Substitutions in a minibinder against an ester cyclase

The target was an ester cyclase from Pseudomonadota.

Target sequence: MDTSLMDLVNRHLDAENRHDLDTTLQTLHPDCVFEDLGLGWTFRGHAGAAHYYRLWWQAFDLVVRGERRHWSRDGCLVAETRFTGSHQDVFCGVPPTGRTLDLRMVVVVDFRDGLMAGERFYYDSRSLFQQLDMFAADGSWKSRSSTCTWPSLAQPA

Starting minibinder: MKLKEVMEINAKFSKEDEELIVKIRIFEADNGKYLLIIENITKGKSEALIFDTENEAEQKAFYTLIQLAGHFDGVKPDITIFPE

The two are predicted to dock like this:
């Protein structure tokens, strides 16, 4: 176990739970890659990472709760964690519901040059959308945004 | 009017024998407005929307991705944020 990387991760987690973007970015490699595997989205660099954090922070007053850490022999961190908060603002066009978010996940962290170089967020996106009240009782998808354009995009001219 | 690109999303969705390739771009205009262009590359169609703020344009862009993911199987959008 590399104690300098452990100290880095602790500083990162503390900063992100204060929603301190500048300090959070200082722990990240400039070429970092953030992959949300629940939504299937990839964000690159400090600009991408900053956007990813702000998506969650603005919507949920988010707290990331660490549960267990596992260090691989090749220097990768696997963190069992939770995204917790209250849905108080728009999240990706979904209006606030006031519901509690408690999203269990696994975060895989890569390191380069003594910095965090990547984070992969593995979670069940159905759980996310259920917690955001996105499904009707019959299991179908609710329409909750007046700005949706997907039907015109999916149809022929 | 001068446009500065601030966000670009490239995504490919599939369902059975259908494929949908989408490009979504957000531009800052020199009049302070934000232009959102949603392009259906597969069908050669596009829509343009104007918003007062970048946040509104981004919320529309991300909601579009979520809605498409609800109707298609393959979801791996590549999102680029252009720094100032």
């Amino acid at each position: 176990m590399d104690t300098s990387l452990m100290d880095l991760v602790n500083r990162h987690l503390d900063a992100e739970n204060r929603h301190d973007l500048d300090t959070t970015l200082q722990t990240l490699h400039p070429d970092c890659v953030f992959e949300d595997l629940g939504l299937g989205w990839t964000f690159r660099g400090h600009a991408g990472a900053a956007h990813y954090y702000r998506l969650w922070w603005q919507a949920f007053d988010l707290v990331v709760r660490g549960e267990r850490r596992h260090w691989s022999r090749d220097g990768c961190l696997v963190a069992e964690t939770r995204f917790t908060g209250s849905h108080q603002d728009v999240f990706c066009g979904v209006p606030p519901t006031g519901r509690t978010l408690d999203l269990r996940m696994v975060v895989v962290v890569d390191f380069r040059d003594g910095l965090m170089a990547g984070e992969r967020f593995y979670y069940d996106s159905r759980s996310l959308f259920q917690q955001l009240d996105m499904f009707a009782a019959d299991g179908s998808w609710k329409s909750r945004s007046s700005t949706c354009t997907w039907p015109s995009l999916a149809q022929p001219a | 009017m001068k446009l500065k690109e601030v966000m670009e999303i490239n995504a490919k969705f599939s369902k059975e024998d259908e494929e949908l390739i989408v490009k979504i771009r957000i531009f800052e205009a020199d009049n302070g407005k934000y232009l959102l262009i949603i392009e259906n590359i597969t069908k050669g169609k596009s829509e343009a929307l104007i918003f007062d703020t970048e946040n509104e344009a981004e919320q529309k862009a991300f909601y579009t991705l979520i809605q498409l993911a609800g109707h298609f199987d393959g979801v791996k959008p590549d999102i680029t944020i252009f720094p100032e």

All structures and effects on binding described here were predicted by computer, and none was measured in a laboratory.

Mutant 1. F62→V scored far below the starting design. From the binder's helix, F62 had rested against target W41, L55 and C92, whereas with valine the binder could not be placed reliably. Valine was probably too small to span this hydrophobic patch, and its branching near the backbone suits a helix poorly.

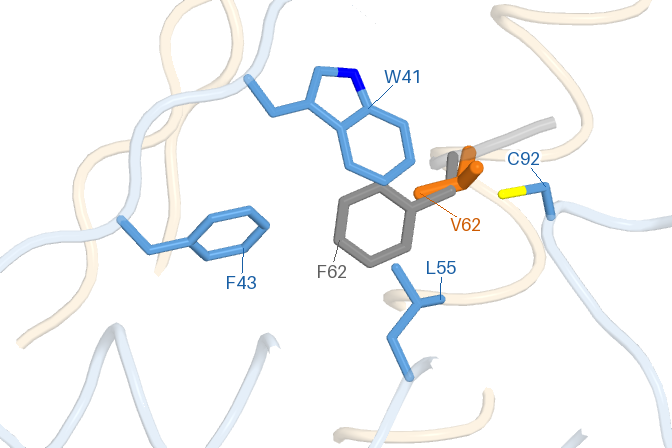
F62→V beside target W41, F43, L55 and C92, with the old side chain in gray, the new one in orange and target residues in blue. Here and below, any dashes link polar atoms that lie close in one sampled model; only those that persist from model to model count as bonds in the text.

Mutant 2. With I81→T, predicted affinity fell. I81, in the binder's last strand, had lain against target A47 and H51, and the mutant's position on the target was uncertain. The smaller, more polar threonine presumably covered this face of a target helix less well.

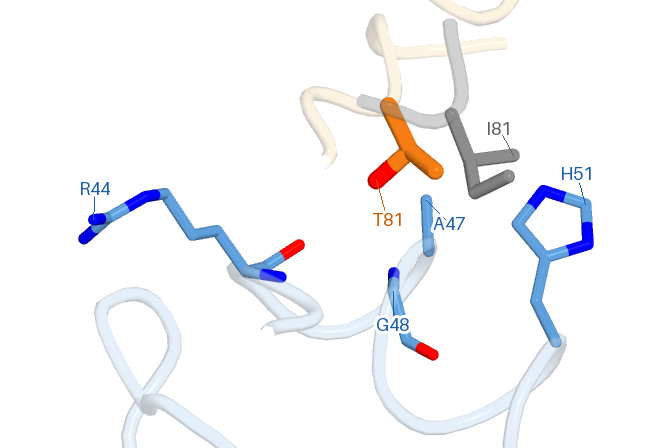
I81→T with target R44, A47, G48 and H51.

Mutant 3. Y63→V was predicted to bind far worse. The binder's helical Y63 had formed a backbone-to-backbone hydrogen bond with target C92 and covered G93 and V94 in the same loop. No dependable complex emerged with valine, suggesting that the ring helped to seat the helix.

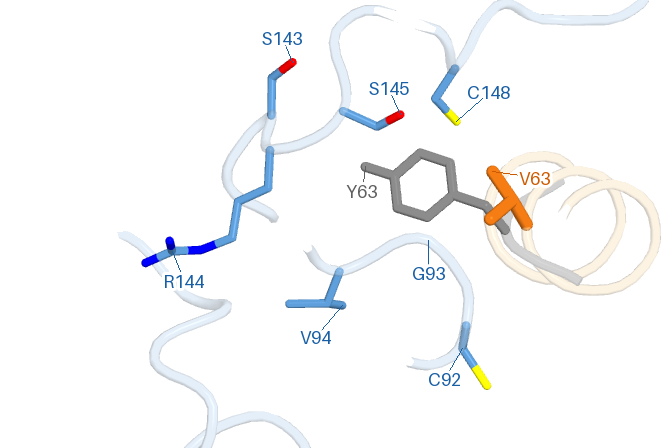
Y63→V near target C92, G93, V94 and R144.

Mutant 4. The predicted effect of Q59→M was strongly negative. Q59, also in the binder's helix, had touched target V90 and hydrogen-bonded to the backbone of C92 and G93. Methionine is similar in length but lacks the amide that makes such bonds, a likely reason why the binding mode became uncertain.

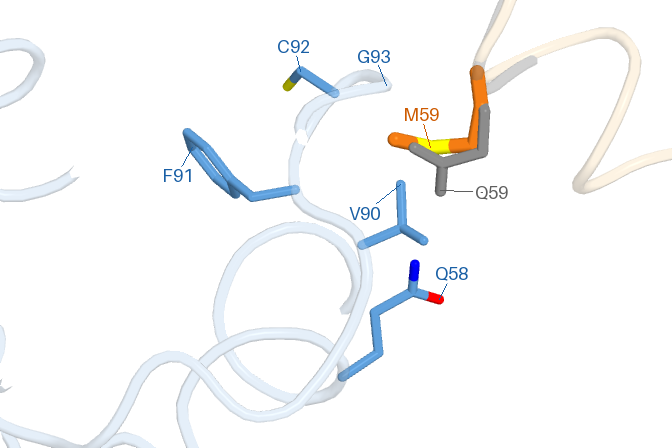
Q59→M, laid onto the earlier design's pose, with target V90, F91, C92 and G93.

Mutant 5. L68→V scored below the starting design, still the best design so far. Binder L68 had extended from the helix to target W150, and the mutant had no well-defined placement. Valine may have fallen short of the tryptophan ring or weakened the helix.

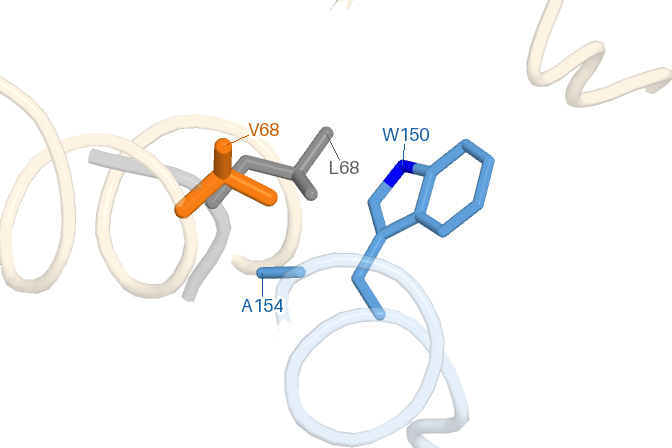
L68→V beside target W150 and A154.

Mutant 6. With A69→H, predicted affinity rose, and the substitution was kept. The alanine in the binder's helix had made no consistent contact, but histidine reached target L39 and F129 and hydrogen-bonded to S125. Its ring apparently filled unused space while offering a nitrogen to the serine hydroxyl.

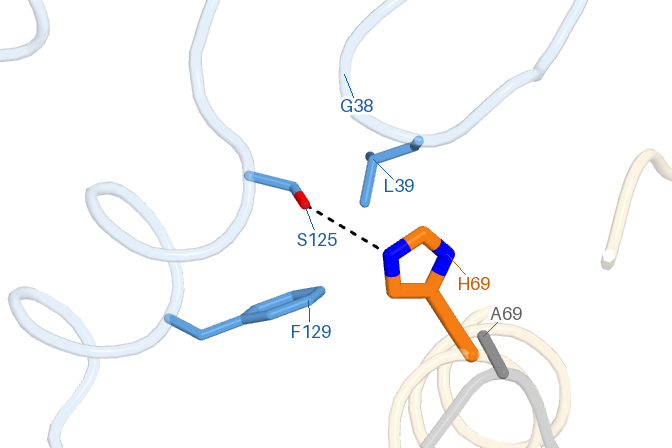
A69→H with target G38, L39, S125 and F129.

Mutant 7. F82→Y scored above the best design so far and was carried forward with H69. In the binder's last strand, F82 had lacked a lasting partner, and tyrosine only grazed target R44. Nearby, binder I79 gained a backbone hydrogen bond with target G40 but lost touch with F43, binder I81 met target W41, and binder P77 exchanged target W41 for L39. The bond from binder H69 to target S125 disappeared. The benefit may have come from this resettling of the strand, since the tyrosine's own contact explained little.

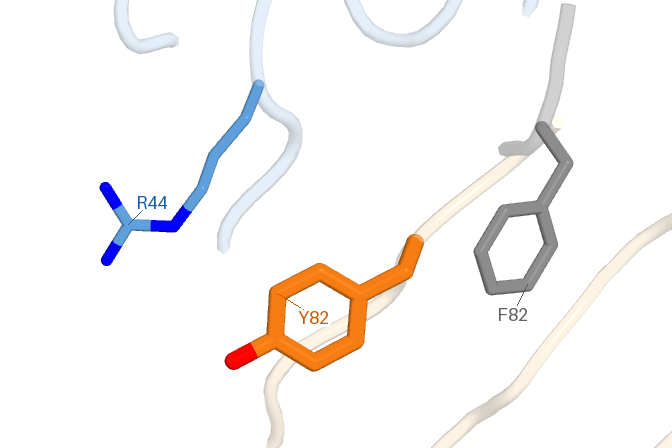
F82→Y beside target R44, with the old binder laid onto the new pose.

Mutant 8. Y63→F left predicted affinity about the same and was not adopted. Like tyrosine, phenylalanine made the backbone bond to target C92 and lay against C92, G93, V94 and R144. The hydroxyl therefore seemed dispensable.

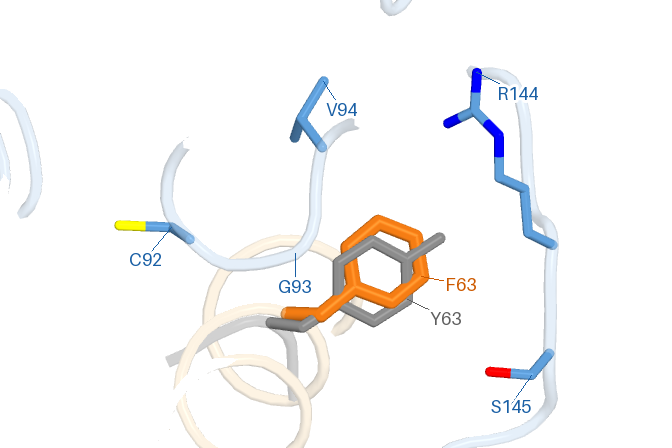
Y63→F with target C92, G93, V94, R144 and S145.

Mutant 9. Y63→V, now in the design carrying H69 and Y82, was predicted to bind worse. Valine preserved the backbone bond to target C92, but of the ring's other contacts only G93 remained. Binder I66 gained contact with target C92, while binder K45, Q67 and P77 lost interactions with target A157, W141 and L39, respectively. Taken with mutants 3 and 8, this pointed to the aromatic ring as the useful feature.

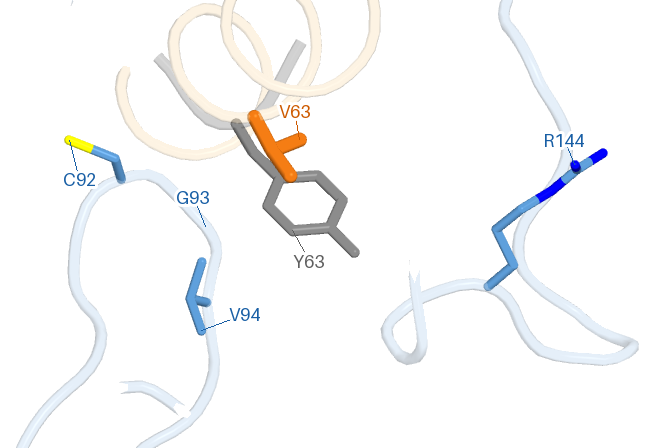
Y63→V with target C92, G93, V94 and R144.

Mutant 10. K43→I had a negative predicted effect. From a binder loop, lysine had lain along Q155 and P156 at the target's C-terminus. Isoleucine touched P156 and A157 instead, and binder K45 lost its contact with A157. A long, flexible side chain with a polar tip may suit this tail better than a short hydrophobic one.

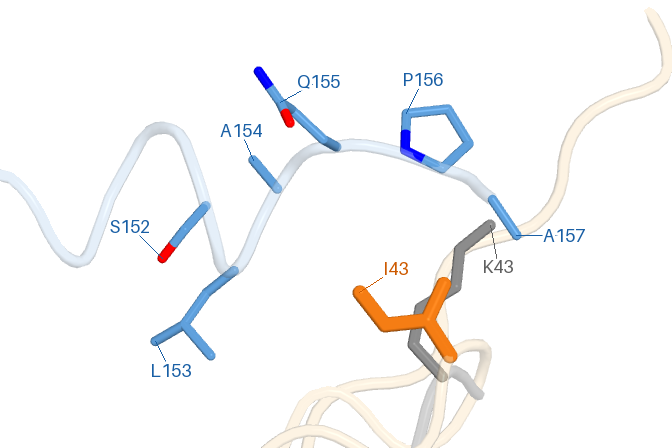
K43→I alongside target residues S152 to A157.

Mutant 11. Predicted affinity fell sharply with I79→R. Binder I79 had paired its backbone with target G40 and T42 and leaned on W41, whereas arginine held no stable contact. The binder shifted: its N40 and K45 left target L153 and A157, although its I38 and E58 gained contacts with target W150 and H51. A long, charged side chain beside W41 probably disrupted the strand pairing.

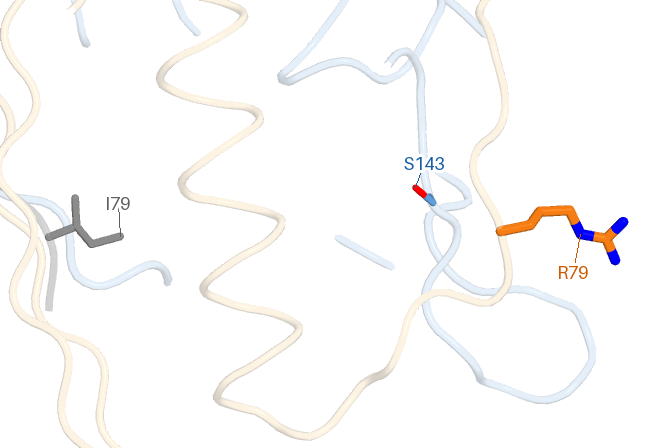
I79→R with target S143, the old binder laid onto the new pose.

Mutant 12. D73→Y scored far below the best design so far. The aspartate, in a binder loop, had formed a salt bridge with target R126. Tyrosine instead met target F43 and H51, with the binder docked differently. Loss of the charge pair, the added bulk or both may have disfavored the original arrangement.

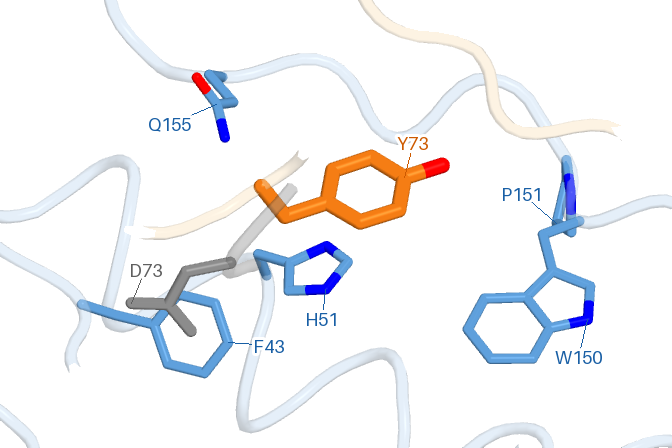
D73→Y with target F43, H51, W150, P151 and Q155, the old binder laid onto the new pose.

Mutant 13. P83→I was predicted to bind far better and joined H69 and Y82. At the end of the binder's last strand, proline had touched target A47, G48 and H51. Isoleucine retained A47 and H51, and binder E58 also settled against H51. These modest changes did not explain so large a gain. Isoleucine may have fitted the target helix more closely or, being better suited to a strand than proline, steadied the binder's edge.

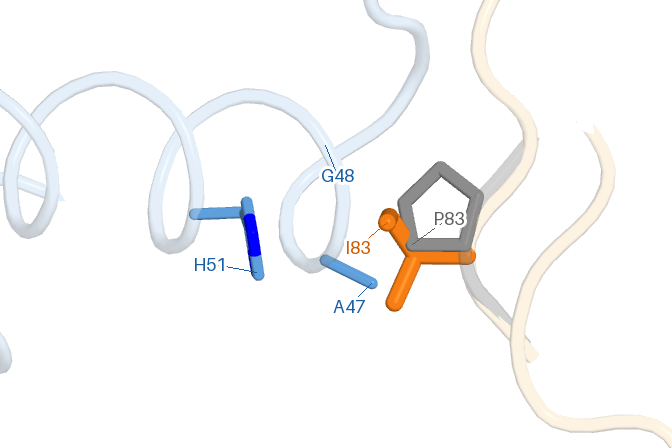
P83→I beside target A47, G48 and H51.

Mutant 14. The predicted effect of K43→R was roughly neutral, so lysine stayed. In this design lysine only brushed target Q155, P156 and A157. Arginine lay more fully against them and hydrogen-bonded to the backbone of Q155 and P156, while binder Y63 gained a bond to the backbone of target R144. Bonds to a presumably mobile tail may offer little advantage over bonds to water.

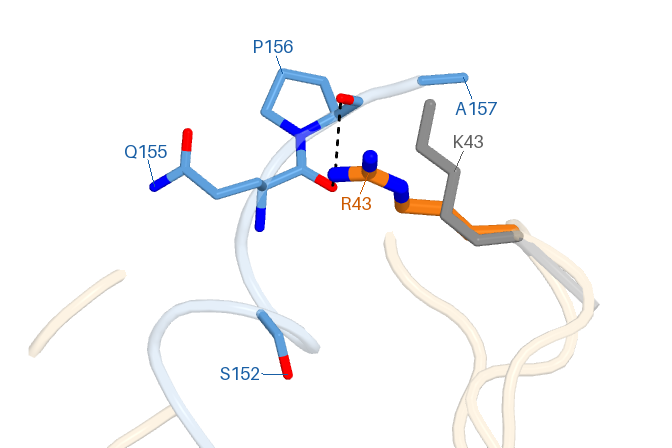
K43→R with target S152, Q155, P156 and A157.

Mutant 15. T80→Q scored about level with the best design so far and was not retained. Threonine, in the binder's last strand, had skimmed target T42 and R44, whereas glutamine rested on T42 and hydrogen-bonded to R44. Binder F62 and Y82 gained contact with target F43 and R44, respectively, and binder E47 lost target T149. The cost of ordering a longer side chain may have offset the gains.

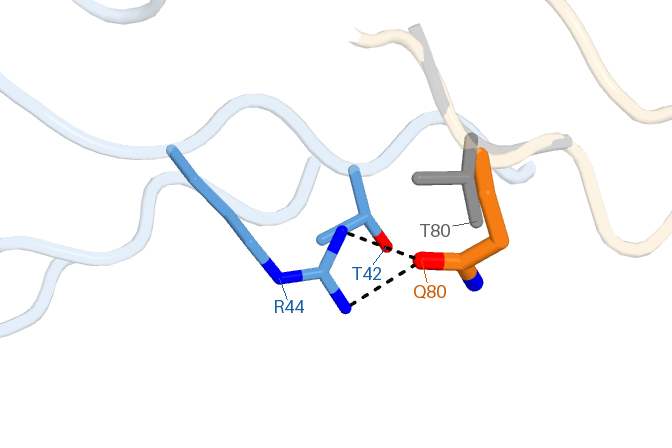
T80→Q beside target T42 and R44.

The best design overall was mutant 13, which carried A69→H + F82→Y + P83→I. It scored far above the starting design, and its interface was predicted with confidence.

Final minibinder: MKLKEVMEINAKFSKEDEELIVKIRIFEADNGKYLLIIENITKGKSEALIFDTENEAEQKAFYTLIQLHGHFDGVKPDITIYIE

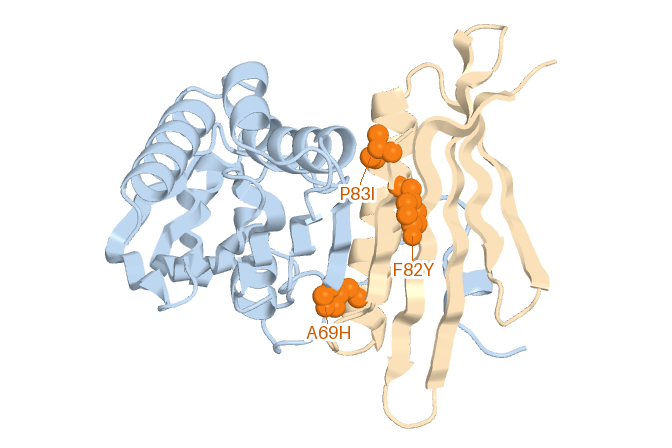
The final complex, with the target in pale blue, the binder in pale orange and side chains that differ from the start as orange spheres.

The predictions favored a binder that gripped this target with a helix and a strand. In the helix, they favored an amide at 59 for the backbone of target C92 and G93, a large hydrophobic ring at 62 for target W41 and L55, and tyrosine or phenylalanine at 63 for the target's C92–V94 loop. Leucine at 68 suited target W150, and histidine at 69 suited target L39 and F129. The strand paired with the backbone of target G40 and T42 and did best with tyrosine at 82 and isoleucines at 79, 81 and 83, which together covered target W41, F43, A47 and H51.

In the binder's loops, the predictions preferred aspartate to tyrosine at 73, and lysine or arginine at 43, where isoleucine fared worse. The other changes to avoid were valine at 62, 63 or 68, methionine at 59, and a charged or polar replacement such as arginine at 79 or threonine at 81. Extra hydrogen bonds from positions 43 and 80 brought no clear rise in predicted affinity.